User: The target is thioredoxin from the Bacteroidota/Chlorobiota group: MEEIKSIDKNGLTLGYFSTPDCNVCKTLKPKVKELLGTRYPEVKFLYVDVSNDRELAAQLNVFAVPTLILFADGKESFRMSRFVGLDELGDKIGRIYNLYF

The starting design is a 90-residue minibinder: SNLTDKERLDLLALKFVKKLEENKGKFKVDKKITLEVLKKLKKGGGEYAKVIKKLSDKEAEVFMKEVRKLYGKDPDFKEFRRLFIKYKVN

The predicted pose of the binder on its target:
């Protein structure tokens, strides 16, 4: 699954907020990308290293990593932080994905 | 009329859903009613948010597929979709 560079004002984008020091984030990232590629292929993936983009993290009030934010047409739909379960994430994305598309 | 605000909103919501179901090639959308529903959704949804929330996930998905099929190119569709999802999911 390819990574985009900014929040698309169109479609669904999952923002993945991380730092290089976050071992949980490193383990979770490939599992999230596999979930999207397998079940939700129209969702765009945006990876944000908070240490390199503090302004975006501040604008979005991201105070913990990992933080995952689903954007619909550029607007936040939901977020999950710290202890992200893949089953819950998949259910939340799926509810919006099936209404959107 | 002595209808309560709730009863009036319930009737508007029913008319909205019915018109979308009936517009499958027979009727043009009543743009005035559609704009009124969108305006109410922008102001926090009120009784329309309650109607949306009562739909099952499957009913909501079918409804949104029909709205997109009929009105997906309408300039108001994108905001309608955003607000519908907001009130259905949250």

Where does it sit?

Expert: Binder helices 4 and 5 face the target's C-terminal helix and tail, around Arg95 to Phe101. The site extends to target strand residues Ala72 and Lys75 and loop residues Lys9, Asn10 and Asp73. Every structure and binding outcome here comes from computation, not measurement.

User: My colleague expects the binder edit Arg68Met to bind more poorly than the starting design. Is that the prediction?

Expert: Yes, by a wide margin. Arg68, in helix 4, rests against target Phe101 and hydrogen-bonds to the backbone of Tyr100 and Phe101. Methionine cannot donate such bonds, which may be why this candidate has no reliable pose.

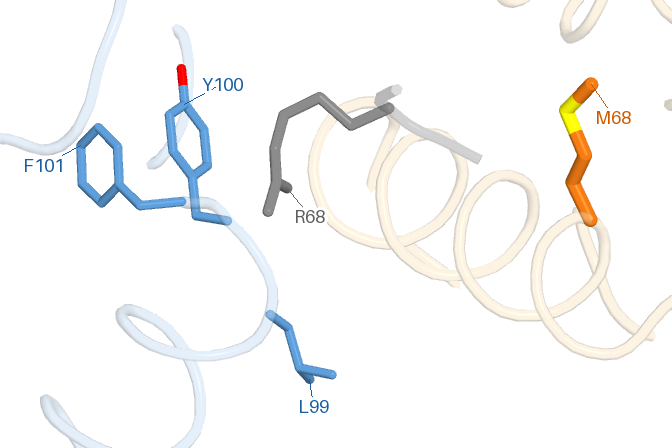
Arg68Met laid onto the earlier pose near target Leu99, Tyr100 and Phe101, with the old side chain gray, the new one orange and target residues blue. Only one of the repeated predictions is pictured each time, with dashes for its possible hydrogen bonds; the text follows the consensus of the predictions, so the two can differ.

User: Is Ala60Val neutral for binding?

Expert: No, it is predicted to be very detrimental. Ala60, in helix 4, only grazes target Leu99, and with valine the model cannot settle on a complex. A branched side chain may crowd this spot or strain the helix.

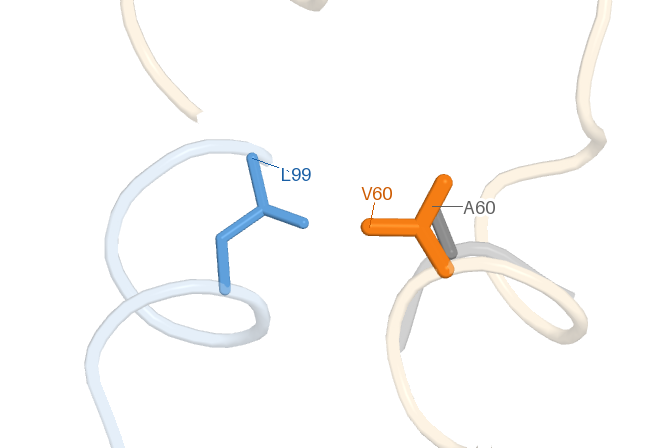
Ala60Val beside target Leu99.

User: Does a candidate with Arg82Ile and Lys86Asp retain less affinity?

Expert: No, it is expected to hold more, and becomes the current lead. In helix 5, Arg82 lies against target Lys75, whereas isoleucine nestles against Ala72, Asp73 and Tyr100. Binder Arg81 also gains a hydrogen bond to the Tyr100 backbone. Neither residue at 86 makes a steady contact here. Better nonpolar packing and less positive charge near Lys75 could both help, but the edits' shares cannot be separated.

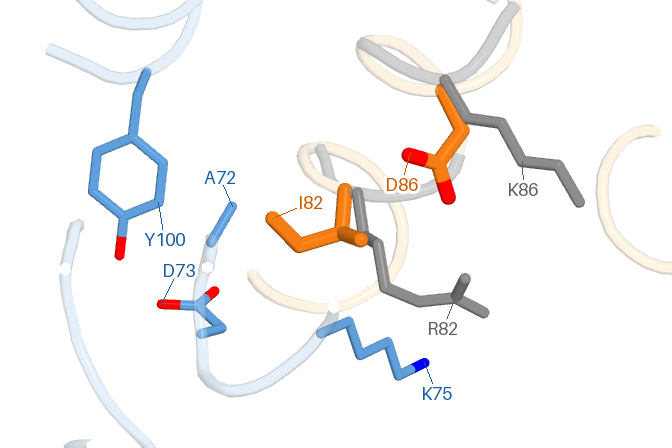
Arg82Ile and Lys86Asp with target Ala72, Asp73, Lys75 and Tyr100.

User: Is Arg81Tyr going to bind worse than the current lead?

Expert: Yes, far worse in the prediction, with no trustworthy pose. Arg81, in helix 5, forms a salt bridge with target Asp73, lies against Tyr100 and hydrogen-bonds to its side chain and backbone. Tyrosine lacks the charge and flexible reach that probably tie these target residues together.

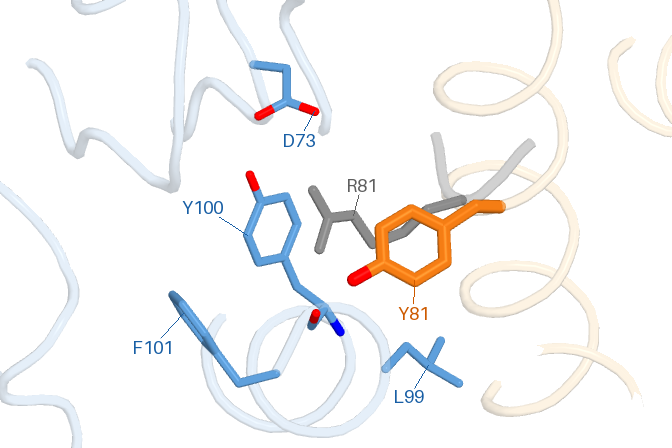
Arg81Tyr laid onto the earlier pose near target Asp73, Leu99, Tyr100 and Phe101.

User: How is binding affected by Gly44Ser?

Expert: Positively, according to the model, so this candidate becomes the current lead. Position 44 is in helix 2, and neither glycine nor serine steadily touches the target. The contacts leave the gain unexplained.

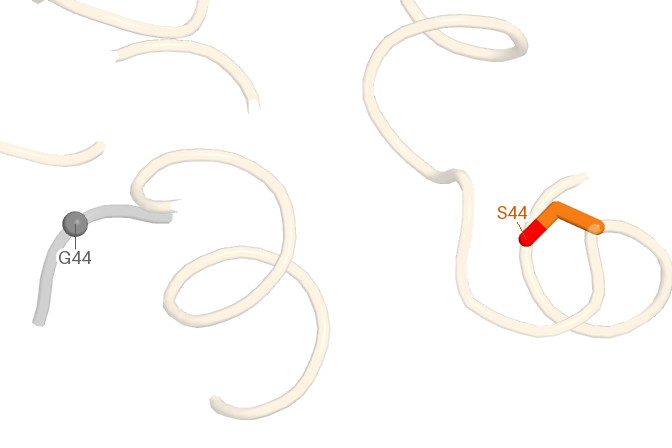
Gly44Ser, with the old binder laid onto the new pose and no target residue close enough to draw.

User: In the model, does Arg81Tyr together with Ile85Ala tighten or loosen the complex?

Expert: It loosens the modelled complex greatly, leaving no dependable pose. Besides giving up Arg81's links to target Asp73 and Tyr100, it shrinks Ile85, which sits in helix 5 against target Ile96, Leu99 and Tyr100. Alanine would probably leave a gap, but Arg81Tyr is already very damaging alone, so the cost of Ile85Ala is unknown.

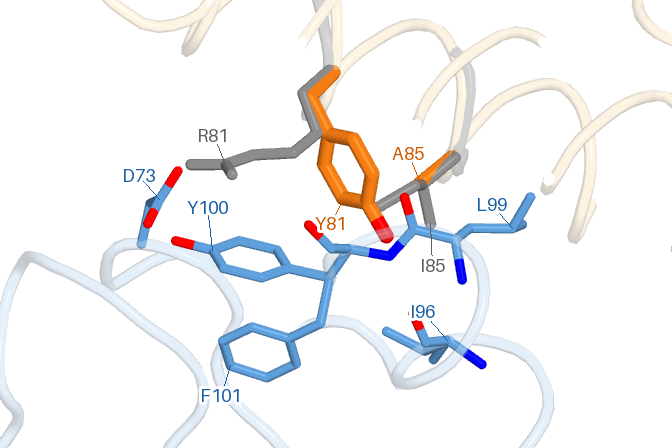
Arg81Tyr and Ile85Ala laid onto the earlier pose near target Asp73, Ile96, Leu99, Tyr100 and Phe101.

User: My colleague thinks Asp86Ile binds more poorly than the current lead. Is that so?

Expert: Yes, predicted binding is much poorer. In the current lead, Asp86 now forms a salt bridge with target Lys75, while isoleucine finds no steady partner. Contacts appear elsewhere, binder Arg68 with the Tyr100 backbone, Ile82 with Lys75 and Val89 with Ile96, without rescuing it. Whether the missing bridge causes the drop is uncertain.

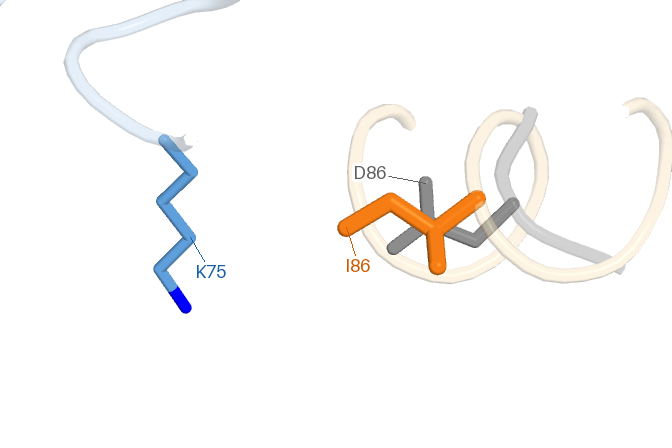
Asp86Ile beside target Lys75.

User: Is Met64Phe a neutral change?

Expert: No, it is computed to be highly detrimental, and no convincing pose emerges. Met64, in helix 4, just brushes target Leu99. A rigid ring may not fit where flexible methionine does.

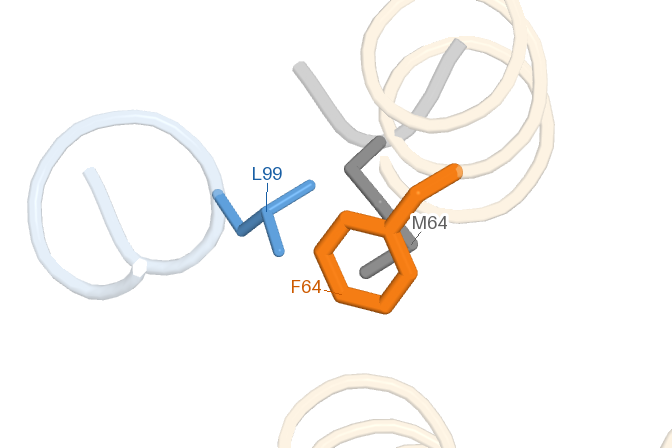
Met64Phe beside target Leu99.

User: Does Lys88Arg retain less affinity?

Expert: Yes, much less is predicted. Lys88, in helix 5, leans on target Leu99 despite the like charge of target Arg95 nearby. Arginine keeps that unfavorable neighbor but loses the Leu99 contact, as does binder Glu61. Its broader tip may disturb the packing around the leucine.

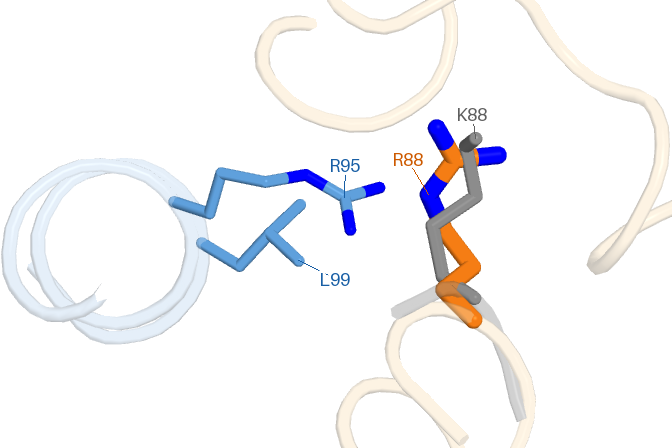
Lys88Arg with target Arg95 and Leu99.

User: Will Val89Asp bind worse?

Expert: Yes, the model has it far worse. Val89, near the binder's end in helix 5, rests on target Arg95. Aspartate makes a salt bridge with that arginine, but binder Glu61 and Lys88 both lose touch with Leu99. The new charge pair apparently cannot repay the lost packing.

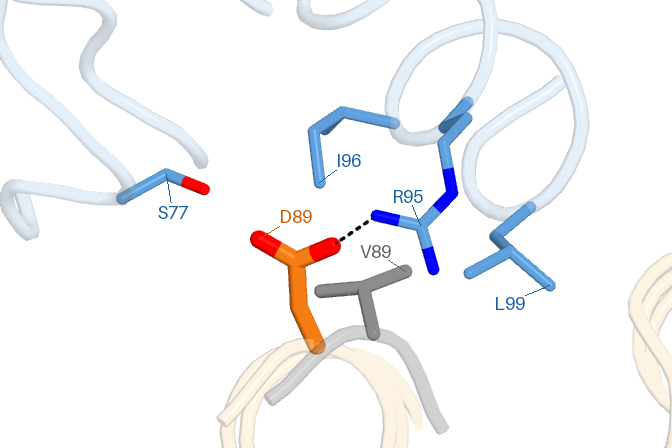
Val89Asp with target Ser77, Arg95, Ile96 and Leu99.

User: How do Asp57Glu and Arg81Glu together affect binding?

Expert: Very negatively in the prediction, with no credible pose. Asp57, in helix 4, forms a salt bridge with target Arg95, and glutamate keeps its charge with a longer reach. Arg81Glu puts a negative charge where arginine paired with target Asp73. That reversal is the likelier culprit, though neither edit is seen alone.

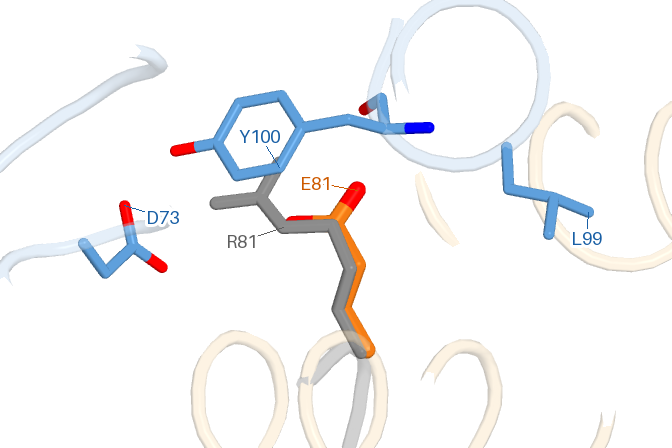
Arg81Glu laid onto the earlier pose near target Asp73, Leu99 and Tyr100.

User: Does Phe84Tyr with Val89Ala tighten or loosen the modelled complex?

Expert: It loosens it greatly. At 84, in helix 5, either ring only skims target Leu99. Alanine at 89 trades valine's packing on Arg95 for glancing contacts with Arg95, Ile96 and Leu99, and binder Glu61 loses Leu99. Thinner packing could be responsible, but so could the added hydroxyl.

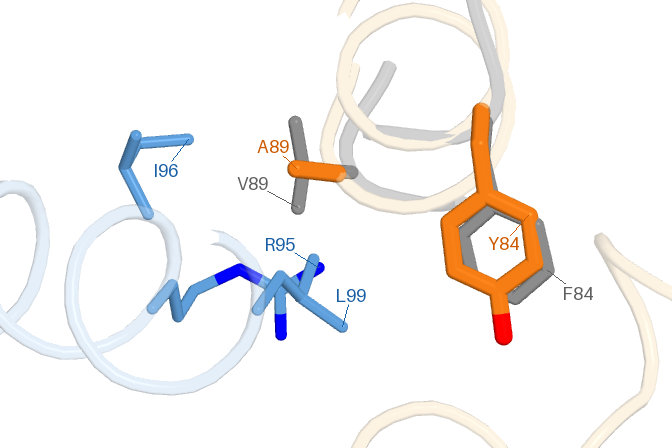
Phe84Tyr and Val89Ala with target Arg95, Ile96 and Leu99.

User: My colleague suspects Asp86Met binds more poorly than the current lead. Does the model agree?

Expert: No, predicted binding is comparable, and the current lead stays. Methionine gives up the salt bridge and hardly reaches target Lys75. The bridge therefore looks dispensable, and the Asp86Ile drop may instead reflect isoleucine's branched shape.

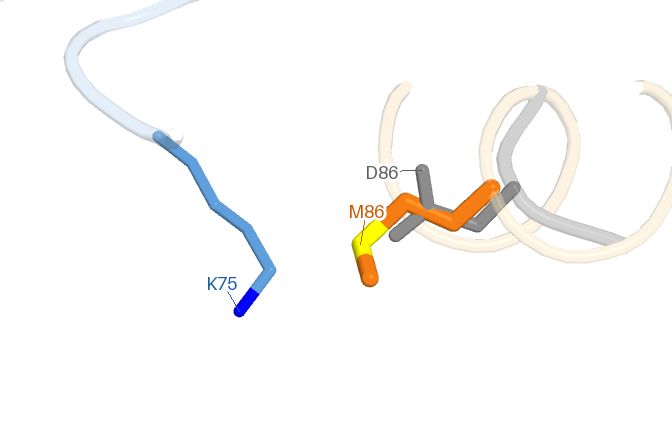
Asp86Met beside target Lys75.

User: Is Lys65Glu neutral?

Expert: No, it is predicted to be detrimental. Lys65, in helix 4, lies against target Phe101, while glutamate holds no steady contact. Lysine's longer chain and positive charge probably suit the aromatic ring better.

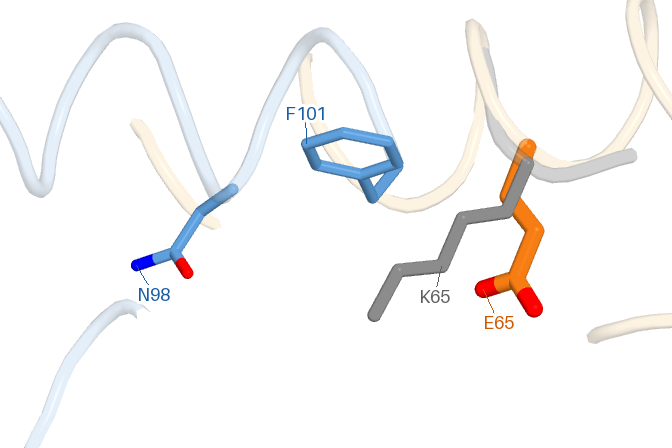
Lys65Glu with target Asn98 and Phe101.

User: Does Leu14Gly retain less affinity?

Expert: No, it is computed to hold more, and becomes the current lead. Position 14, in helix 1, has no steady target contact before or after, so the contacts offer no explanation. Glycine usually destabilizes helices, which makes this a poor basis for a general rule.

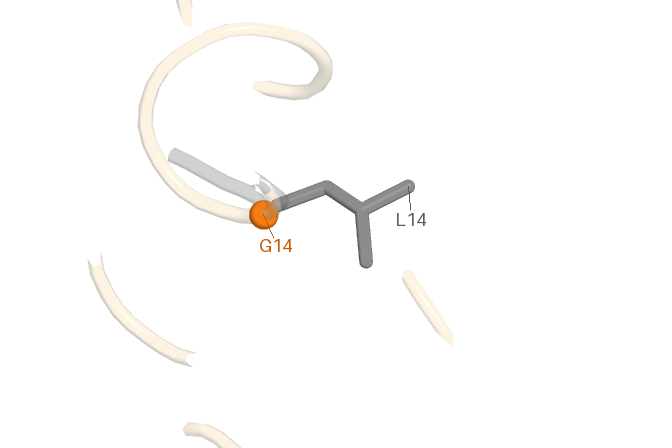
Leu14Gly, with no target residue close enough to draw.

User: Is Ile85Val going to bind worse?

Expert: Yes, far worse by prediction. Valine still meets target Ile96 and Leu99 but no longer reaches Tyr100, and binder Arg81 loses its hydrogen bond to the Tyr100 backbone. Isoleucine's extra carbon seems to complete the hydrophobic fit and help hold its neighbor in place.

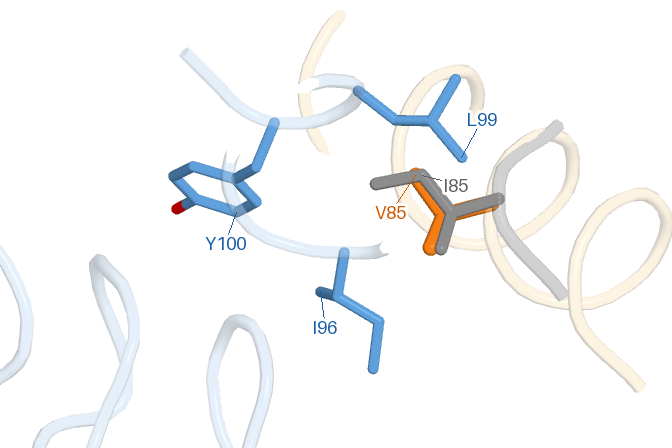
Ile85Val with target Ile96, Leu99 and Tyr100.

User: Which design comes out best overall?

Expert: The one carrying Leu14Gly, Gly44Ser, Arg82Ile and Lys86Asp: SNLTDKERLDLLAGKFVKKLEENKGKFKVDKKITLEVLKKLKKSGGEYAKVIKKLSDKEAEVFMKEVRKLYGKDPDFKEFRILFIDYKVN

It is predicted to bind far better than the starting design, with a confidently modelled interface.

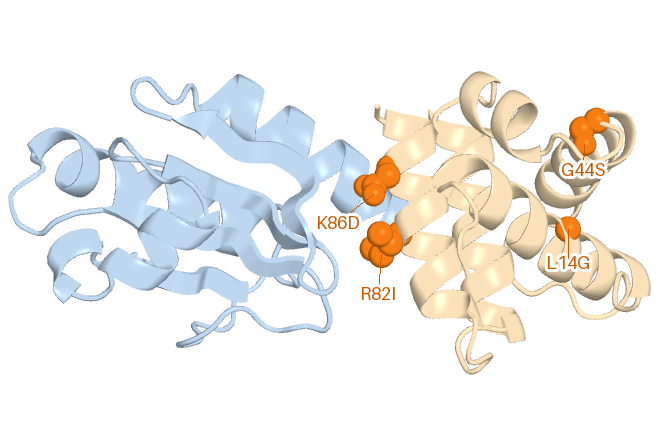
The whole final complex, with the target pale blue, the binder pale orange and side chains that differ from the start as orange spheres.

User: What does this target want from a binder?

Expert: The predictions favor an interface carried mainly by helix 5. They favor arginine at binder position 81, linking target Asp73 and Tyr100, and isoleucine at 85, spanning Ile96, Leu99 and Tyr100. Isoleucine at 82 adds nonpolar packing, though its gain comes paired with Lys86Asp. Position 86 accepts aspartate or methionine, while lysine at 88 and valine at 89 suit the edge by target Leu99 and Arg95.

Around this core, binder Asp57 pairs with target Arg95, Glu61 lies against Asn98 and Leu99, and Lys78 hydrogen-bonds to Lys9 and Asn10, though none is edited alone. The predictions also favor keeping binder Arg68 and Lys65, even though their contacts with the target's tail are not steady in the final model.

They disfavor replacing Arg81, shortening Ile85, placing isoleucine at 86, adding bulk at 60 or 64, and trading the packing around target Leu99 for a salt bridge.